Side-chain chemistry at a nanobody interface with a DeoR-type protein

The surface covered by the binder lies toward the C-terminal end of the target, an HTH DeoR-type domain-containing protein from Paenibacillaceae. It combines a strand, short stretches of helix and neighbouring loops, with nonpolar and acidic side chains close together. The binder is a nanobody of 122 residues. All structures and binding effects described here are computed, and none has been measured.

Target sequence: MLTGTRRHEIMKLLELKRQVTIIELAEKFNVSQMTIRRDLDLLQSEGKVQRSHGGAIKVKRFMGANYDQRANEHKAEKMAIAREAVKHIQDGMSVILDAGTTVAAMVEELERFKGLKIITRDLHTALLLSNEDRFGTFDVYCTGGRLSKWAYSLDGIYAEKMLSSLTVDVAFLTCEAVSHAKGAMAWSPMLVGARQTAMNAAAKSVLLVDAAKFSYNSLAIFASLDSFDEIITDNRLDEYEAGIYIEEGYPLNVVSVS

Starting nanobody: QVQLVESGGGSVQPGESLRLSCQASGRTISGFAMAWYRQAPGKQRELVARIRTKGSTTYGDSAWGRFTISRDNTRNTVYLQMTSLNVEDTAVYYCNGIPAFPGPGEELEDYWGRGTQVTVSS

The predicted pose of the binder on its target:
């Protein structure tokens, strides 16, 4: 197995198990324990794992994943979430598509609609929507603001100023972490204002969040879960954990990956 | 510092109606998601109804079709209109509120009233 492929497979295992041992990995990949230690040390240096006694655990919060990495993670789950999300959309509606790869997955599902007015602070989403053959009936606005090259998003007070002048039918947002105790959270306080402003501009707010984001903390809370009209996640969220949110009355919708 | 005070509870016969009120003070509720919960003796507290800042609502299974939550931000008040009451609706009803957004440097903190008793008996 190629070295790059082996490290990718290690990360896939950590998504499922939350931790692994050097012995397990050496047996699985038919390589020496020294080879596995080198792999784990490299992944730790990249901020993707935390070494433990005899193995590694997944970093619960890592700031190192860039847009391209996130776009390639959990693609089937993000597509299933996106298919459910577009049920809130009808022809001619005004829609905020907020920044993030989970929300950007909605673009694939939008081609069947006509006459949408779309506002986004995600440069990648804006670029995809510029395709005249696929989206020629749409009226697309990209906010101003400070470019985050890591996230391909426009943030800060100028993005907020544009959003605050708008009234739209629905906003679709994502987050970096969710917990029933703290709500929807962002990696940085700088990401809070644009998201809150988008929610204030919209008659309805829908949170799109894959199951891997649950039960983690992040630095900045931007909204209570009570403030969303729906929270859409995938079925990797186990039934017990999903039940906690449903019993508390949060509008959690767990979709199956097809 | 938000205080929530429930009123309108009481004893009624099956099939009758009651209107509960929750008066807020200290802050305006316009930025709050507001809810009614209830707790029957020996049972866990359950959501009855929630109303969000923009007016959208969610109803618990036990309330669906019979109860209506509403808000009047100018009076700083939330209501629960209950119809077709039955003995299973006997509980203490609590008003709850949580800001949609934390203030700068603040954590989200929800607020609870002391509750009002509703008793349905023949």
């Amino acid at each position: 197995m190629l070295t790059g492929t082996r490290r990718h497979e290690i990360m896939k295992l950590l998504e499922l198990k939350r931790q692994v041992t050097i012995i397990e990995l050496a047996e699985k990949f038919n390589v020496s324990q020294m080879t596995i230690r080198r792999d784990l040390d490299l992944l730790q240096s990249e901020g993707k794992v935390q070494r433990s006694h005899g193995g590694a655990i997944k970093v619960k919060r890592f700031m190192g994943a860039n847009y391209d990495q996130r776009a390639n993670e959990h693609k089937a789950e993000k597509m299933a979430i996106a298919r459910e999300a577009v049920k809130h959309i009808q022809d001619g509606m005004s829609v905020i598509l907020d920044a993030g790869t989970t929300v950007a997955a909605m673009v694939e599902e939008l081609e069947r609609f006509k006459g949408l007015k779309i506002i986004t602070r995600d440069l990648h989403t804006a670029l995809l929507l510029s395709n005249e053959d696929r989206f020629g009936t749409f009226d697309v606005y990209c906010t101003g603001g400070r470019l985050s090259k890591w996230a391909y998003s426009l943030d800060g007070i100028y993005a907020e100023k544009m959003l605050s002048s708008l009234t739209v039918d629905v906003a679709f947002l994502t987050c970096e972490a969710v917990s029933h105790a703290k709500g929807a959270m962002a990696w940085s306080p700088m990401l809070v204002g644009a998201r809150q402003t988008a929610m204030n501009a919209a008659a309805k707010s829908v949170l799109l969040v894959d199951a891997a984001k649950f039960s983690y903390n992040s630095l900045a809370i931007f909204a209570s879960l009570d403030s969303f009209d729906e929270i859409i996640t995938d079925n990797r969220l186990d039934e017990y954990e999903a039940g906690i949110y449903i019993e508390e009355g949060y509008p959690l919708n767990v979709v199956s990956v097809s | 510092q938000v205080q929530l005070v429930e009123s309108g509870g009481g004893s009624v016969q099956p099939g009758e109606s009651l209107r509960l009120s929750c008066q807020a003070s200290g802050r305006t509720i316009s930025g709050f998601a507001m809810a009614w919960y209830r707790q029957a003796p020996g049972k866990q507290r359950e959501l009855v109804a929630r109303i969000r800042t923009k007016g959208s609502t969610t109803y618990g299974d036990s309330a669906w079709g019979r109860f209506t939550i509403s808000r009047d931000n100018t009076r700083n008040t939330v209501y629960l209109q209950m119809t077709s009451l039955n003995v299973e609706d006997t509980a203490v009803y609590y008003c709850n509120g949580i800001p949609a957004f934390p203030g700068p440097g603040e954590e989200l903190e929800d607020y609870w009233g002391r509750g009002t008793q509703v008793t349905v008996s023949s």

Residues are numbered sequentially along each chain, without an antibody numbering scheme. At the outset, the binder's CDR3 loop lies across target residues Gln196 to Asn200 and Ile221 to Ser224, while CDR2 meets the region around the target's Asp226. Each mutant is built from the best design so far and compared with it.

The first mutant has alanine in place of Thr58 in CDR2 and leucine in place of Phe101 in CDR3. The threonine grazes the target's Gly249, and the phenylalanine rests against Gln196, Met199, Asn200 and Ala223. Compared with the starting design, this mutant is predicted to bind more weakly. Ala58 still grazes Gly249, while Leu101 no longer reaches Asn200, and new polar bonds elsewhere to the target's Glu248 and Gln196 do not compensate. Losing the broad ring may be the cost, although neither substitution is tested alone.

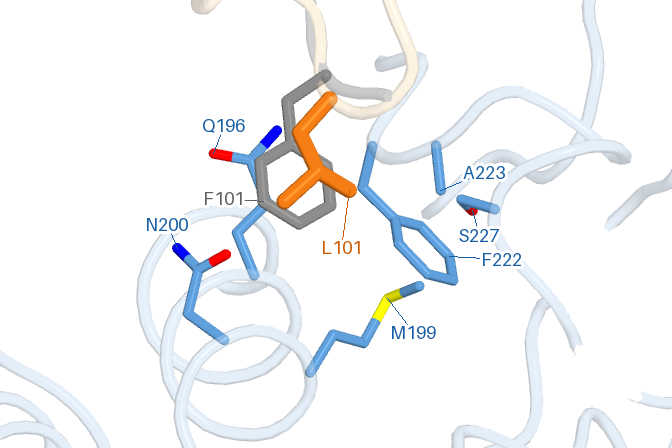
Leucine in place of Phe101 near target Gln196, Met199, Asn200 and Ala223, with the old side chain gray, the new one orange and the target's residues blue. Dashes in these pictures mark polar contacts in a single prediction; only those that persist from model to model count as bonds in the text.

The next mutant carries only isoleucine in place of Phe101, the ring beside the target's Met199. With this substitution, the modelled interaction is severely undermined. No reliable bound arrangement emerges. Isoleucine is nonpolar but branches close to the backbone, so hydrophobicity alone is apparently not enough here.

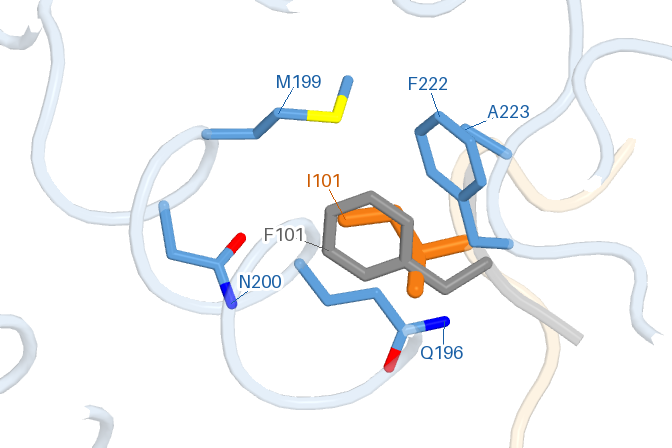
Isoleucine in place of Phe101, with target Gln196, Met199, Asn200 and Ala223.

In CDR2, aspartate is tried in place of Ser56, which hydrogen-bonds to the target's Asp229. The predicted grip on the target loosens sharply. The mutant cannot be placed with confidence, plausibly because a hydrogen-bond donor has become a negative charge facing another.

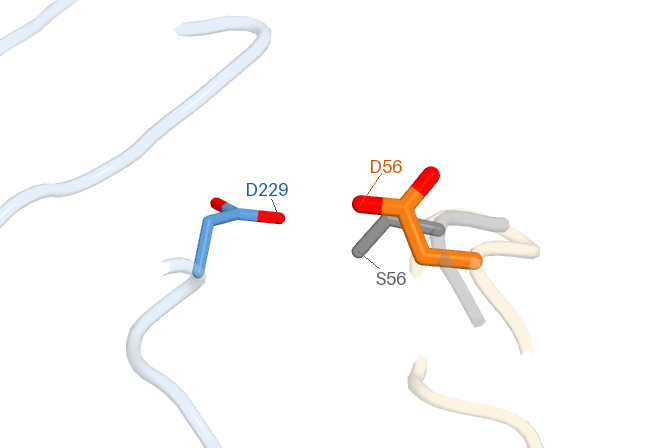
Aspartate in place of Ser56, with target Asp229.

Another mutant has arginine in place of Pro102, a CDR3 residue lying against the target's Ile221 and Phe222. Predicted affinity declines steeply from that of the best design so far. Its position on the target is uncertain. A long, charged side chain probably suits these nonpolar neighbours poorly, and the loop also loses proline's rigidity.

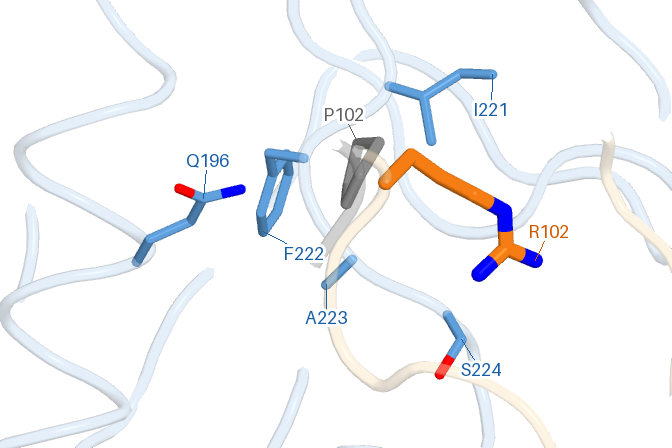
Arginine in place of Pro102, with target Ile221 and Phe222.

Lysine is then put in place of Arg50 in CDR2, which forms a salt bridge with the target's Asp226 and a hydrogen bond to the backbone of Gly249. Against the best design so far, the mutant is predicted to bind more tightly. Lys50 keeps the salt bridge and bonds to the backbone of Glu248 instead. The binder's Arg52 trades its bond to the Asp226 backbone for a salt bridge with that residue, while Ile98 loses touch with it. The slimmer lysine may let both positive charges gather around the carboxylate. Lys50 is carried forward.

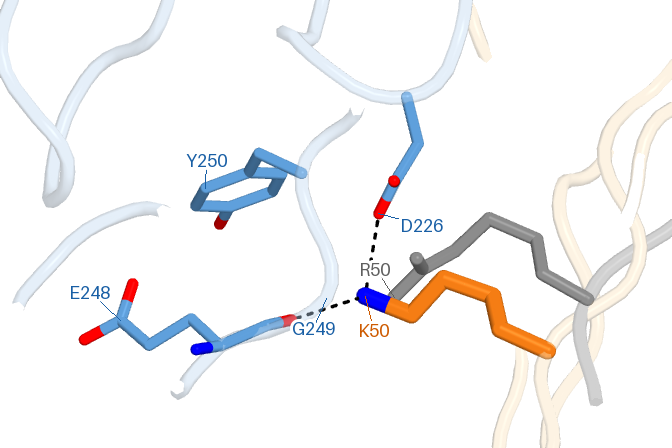
Lysine in place of Arg50, with target Asp226, Glu248 and Gly249.

The following mutant combines alanine in place of Thr58, now resting on the target's Gly249, with glutamine in place of Ala100 in CDR3, whose backbone hydrogen-bonds to that of Ser224. Together they reinforce the modelled interaction. Both contacts persist, and Gln100 also reaches Ser227. Elsewhere, the binder's Tyr37 hydrogen-bonds to Glu248, Thr53 meets Ser227 and Leu108 meets Ala223. The longer glutamine may fill spare room at the interface, but the gain cannot be assigned to either substitution. Both are kept in the best design so far.

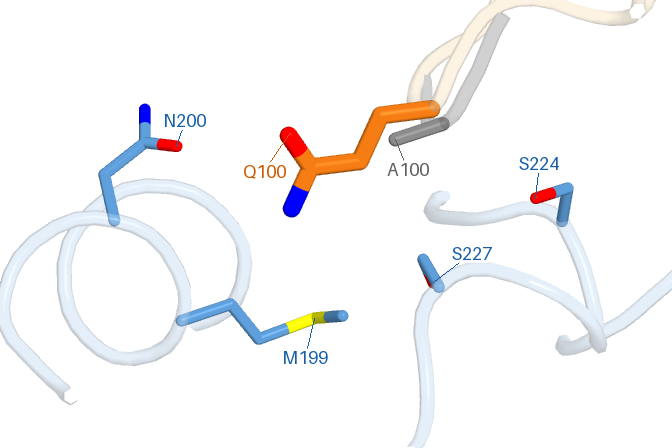
Glutamine in place of Ala100, with target Ser224 and Ser227.

Next comes lysine in place of Arg52 in CDR2. The arginine now forms a salt bridge with the target's Asp226, lies against Pro251 and bonds to the Gly249 backbone. The mutant's computed hold on the target loosens greatly. Lys52 still touches Asp226 and finds the Phe228 backbone, but all three of those interactions disappear, as do several contacts elsewhere. Arginine's broad guanidinium group can probably span partners that a single amino group cannot.

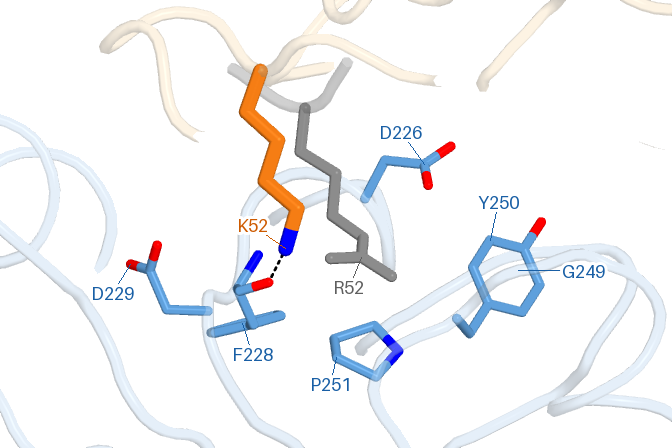
Lysine in place of Arg52, with target Asp226, Phe228, Gly249 and Pro251.

A further mutant has valine in place of Pro102, the neighbour of the target's Ile221 and Phe222. Expected affinity falls far below that of the best design so far. Val102 retains only Ile221, and the binder's Thr53 and Leu108 lose Ser227 and Ala223, respectively. Since both a charged and a small nonpolar replacement fare badly, proline's ring and its restraint on the loop seem to matter.

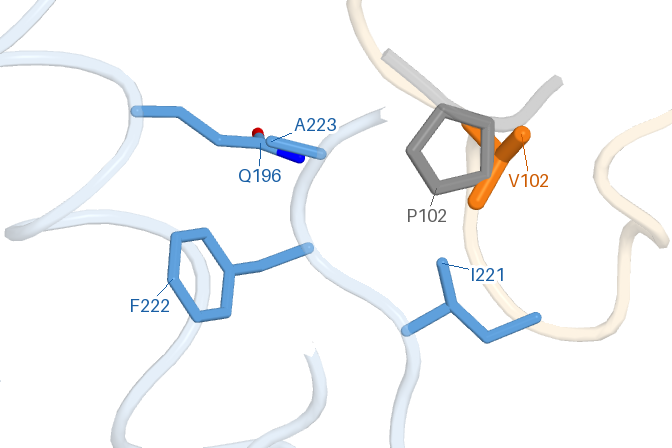
Valine in place of Pro102, with target Ile221 and Phe222.

In CDR1, leucine is tried in place of Ala33, whose methyl group sits against the target's Asp226. Beside the best design so far, this mutant is predicted to bind much more weakly. It has no dependable position on the target. The larger side chain may crowd the aspartate and its charged partners.

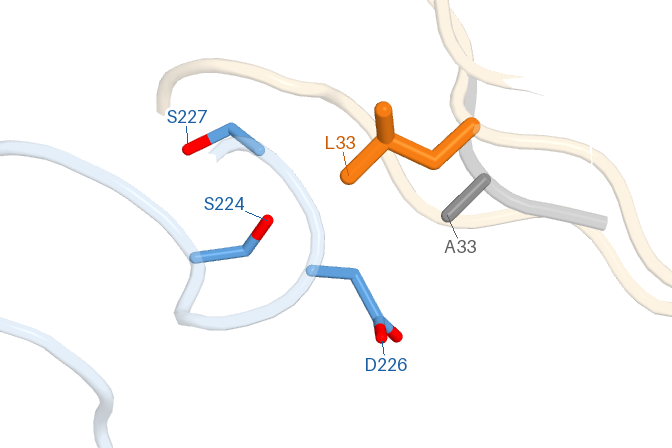
Leucine in place of Ala33, with target Ser224, Asp226 and Ser227.

Alanine is next put in place of Leu108, which covers the target's Ile221, Ala223 and Ser224 from CDR3. The substitution badly undermines the predicted interaction. Ala108 merely brushes Ala181, and the binder's Pro102, Thr53 and Ala58 each lose a contact. Leucine probably both buries nonpolar surface and steadies the binder as a whole.

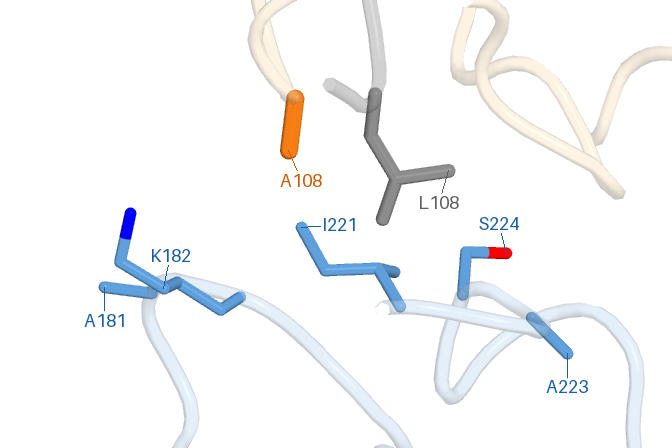
Alanine in place of Leu108, with target Ala181, Ile221, Ala223 and Ser224.

Another mutant carries asparagine in place of Ala33, again beside the target's Asp226. Its modelled grip slackens considerably. Asn33 keeps that contact and adds hydrogen bonds to Ser224 and Ser227, but the binder's Tyr37 loses its bond to Glu248, and Thr53 and Ala58 lose their contacts. Taken with the leucine result, this suggests too little room for a larger residue, even one that makes hydrogen bonds.

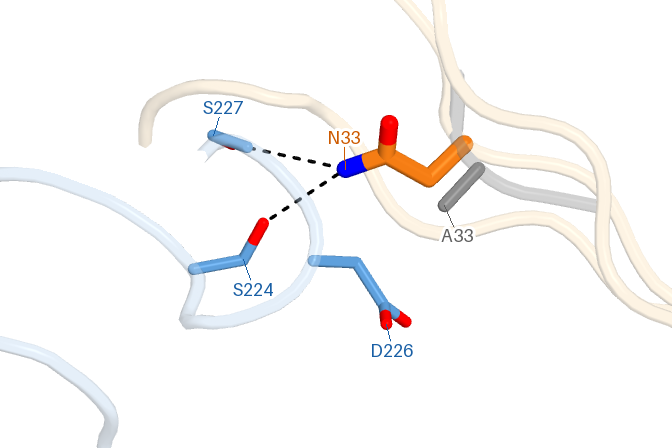
Asparagine in place of Ala33, with target Ser224, Asp226 and Ser227.

Histidine is then tried in place of Phe101, which still contacts the target's Gln196, Met199, Asn200 and Ala223. Computed affinity drops far beneath that of the best design so far. No convincing complex is obtained. Histidine is flat and aromatic, but probably too small and polar to cover Met199 and Ala223 well.

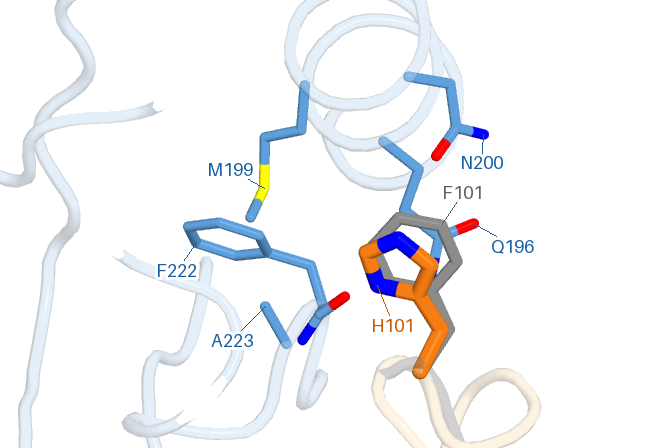
Histidine in place of Phe101, with target Gln196, Met199, Asn200 and Ala223.

The next substitution is asparagine in place of Lys50, which pairs with the target's Asp226 and bonds to the Glu248 backbone. Relative to the best design so far, the mutant is expected to bind far more weakly. How it would sit is unresolved. Asparagine lacks the charge and reach that lysine and arginine share, which points to a need for the salt bridge.

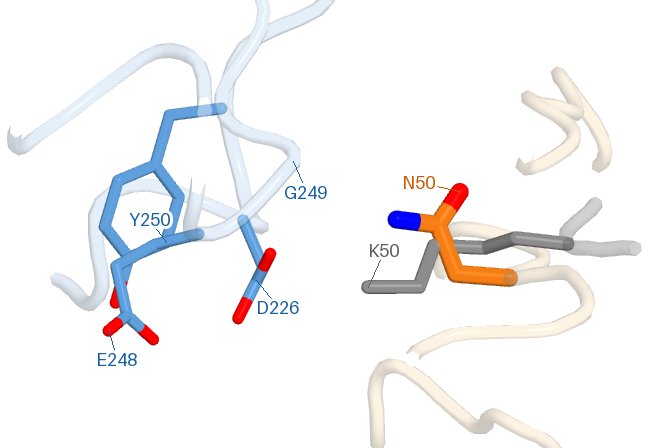
Asparagine in place of Lys50, with target Asp226 and Glu248.

One mutant changes adjacent CDR2 residues, with tryptophan in place of Arg52, a partner of the target's Asp226, and arginine in place of Thr53, which touches Ser227. Under these substitutions the modelled interaction is greatly weakened. There is no trustworthy placement to inspect. Tryptophan cannot form the salt bridge, and moving the charge one position along apparently fails to rescue it, although the two effects cannot be separated.

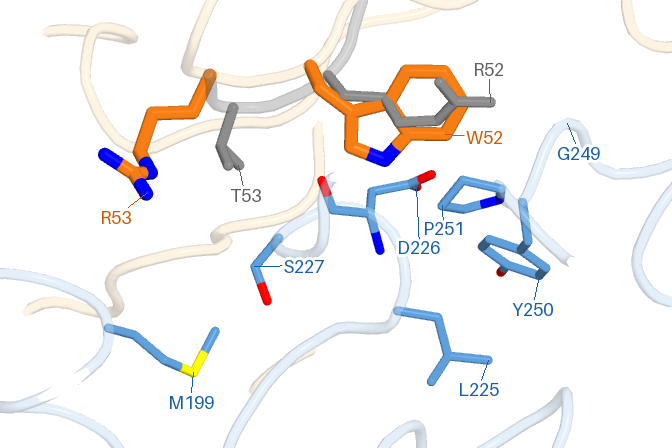
Tryptophan in place of Arg52 and arginine in place of Thr53, laid onto the earlier design's pose, with target Asp226, Ser227 and Pro251.

Within CDR3, aspartate in place of Phe101 is paired with tryptophan in place of Glu106. The phenylalanine spans the patch around the target's Met199, whereas the glutamate only skirts Ile221. The predicted grip loosens markedly. Asp101 contacts just Gln196, and the binder's Leu108 loses Ala223, although Trp106 gains Pro189, Val192 and Ala220. A charge in the ring's position is a likely liability, and the tryptophan's own effect remains unknown.

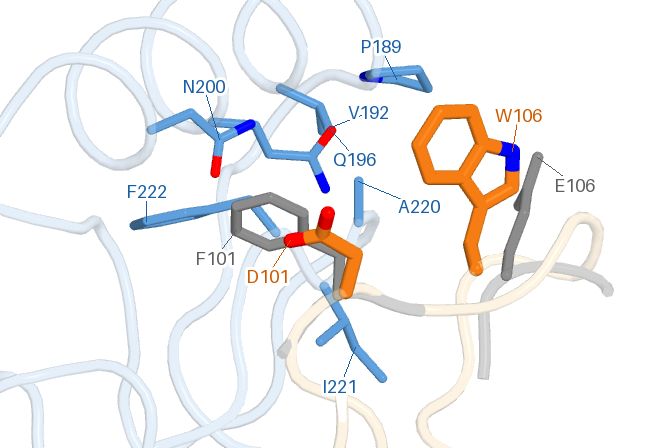
Aspartate in place of Phe101 and tryptophan in place of Glu106, with target Pro189, Val192, Gln196 and Ala220.

A further pair is glycine in place of Thr53, which touches the target's Ser227, and phenylalanine in place of Leu108, which covers Ile221, Ala223 and Ser224. Predicted affinity shows a large decline from the best design so far. Gly53 makes no lasting contact, while Phe108 has the same partners as leucine. A more flexible CDR2 or an ill-fitting ring could be responsible, and the contacts do not settle which.

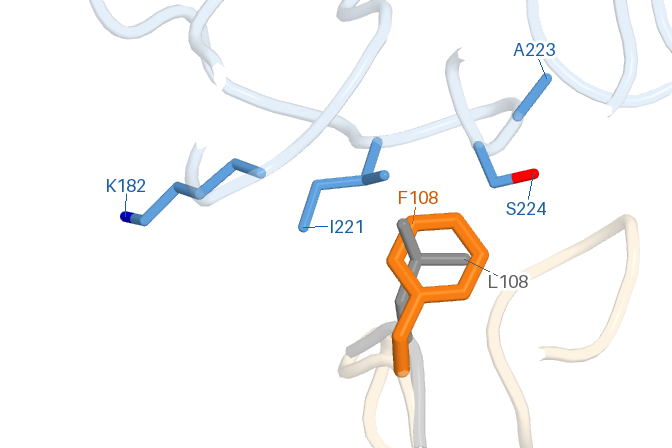
Phenylalanine in place of Leu108, with target Ile221, Ala223 and Ser224.

Lysine in place of Arg52, the partner of the target's Asp226, is also combined with tyrosine in place of Phe101, beside Met199. Set against the best design so far, the mutant is predicted to bind much less tightly. Its bound arrangement is uncertain. Because Lys52 is already very costly alone, little can be inferred about tyrosine's added hydroxyl.

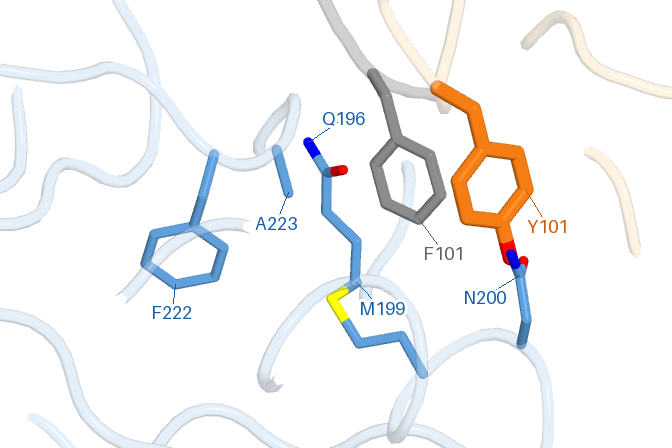
Tyrosine in place of Phe101, laid onto the earlier design's pose, with target Gln196, Met199, Asn200 and Ala223.

The best design overall carries Lys50, Ala58 and Gln100. It is predicted to bind far better than the starting nanobody, although confidence in its modelled interface is only moderate.

Final nanobody: QVQLVESGGGSVQPGESLRLSCQASGRTISGFAMAWYRQAPGKQRELVAKIRTKGSTAYGDSAWGRFTISRDNTRNTVYLQMTSLNVEDTAVYYCNGIPQFPGPGEELEDYWGRGTQVTVSS

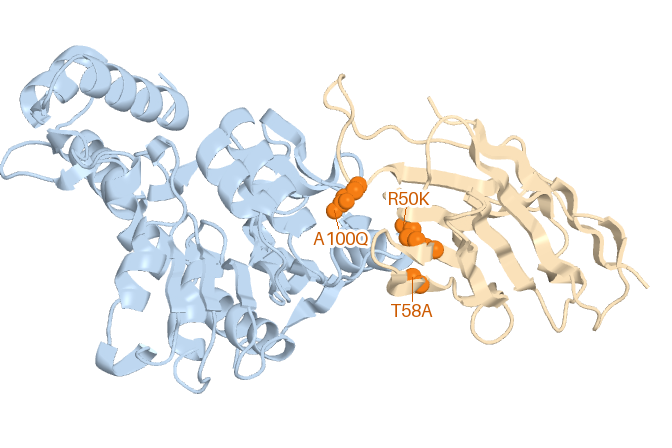
The whole final complex, with the target pale blue, the binder pale orange and the side chains that differ from the start as orange spheres.

The predictions favor a binder that meets the target's Asp226 with two positive charges, lysine at binder position 50 and arginine at 52, and keeps a small alanine beside them at 33. In CDR3 they favor phenylalanine at 101 against the target's Met199 and Ala223, proline at 102 against Ile221 and Phe222, and leucine at 108 over Ile221, Ala223 and Ser224. Ala58 and Gln100 are supported only as a pair, with position 100 maintaining its backbone bond to the target's Ser224. The predictions argue against bulk at binder position 33, a negative charge at 56, removal of the charge at 50, shortening of Leu108, and the replacements tried alone for Arg52, Phe101 and Pro102. On this surface, exact side-chain shape appears to matter as much as chemical class.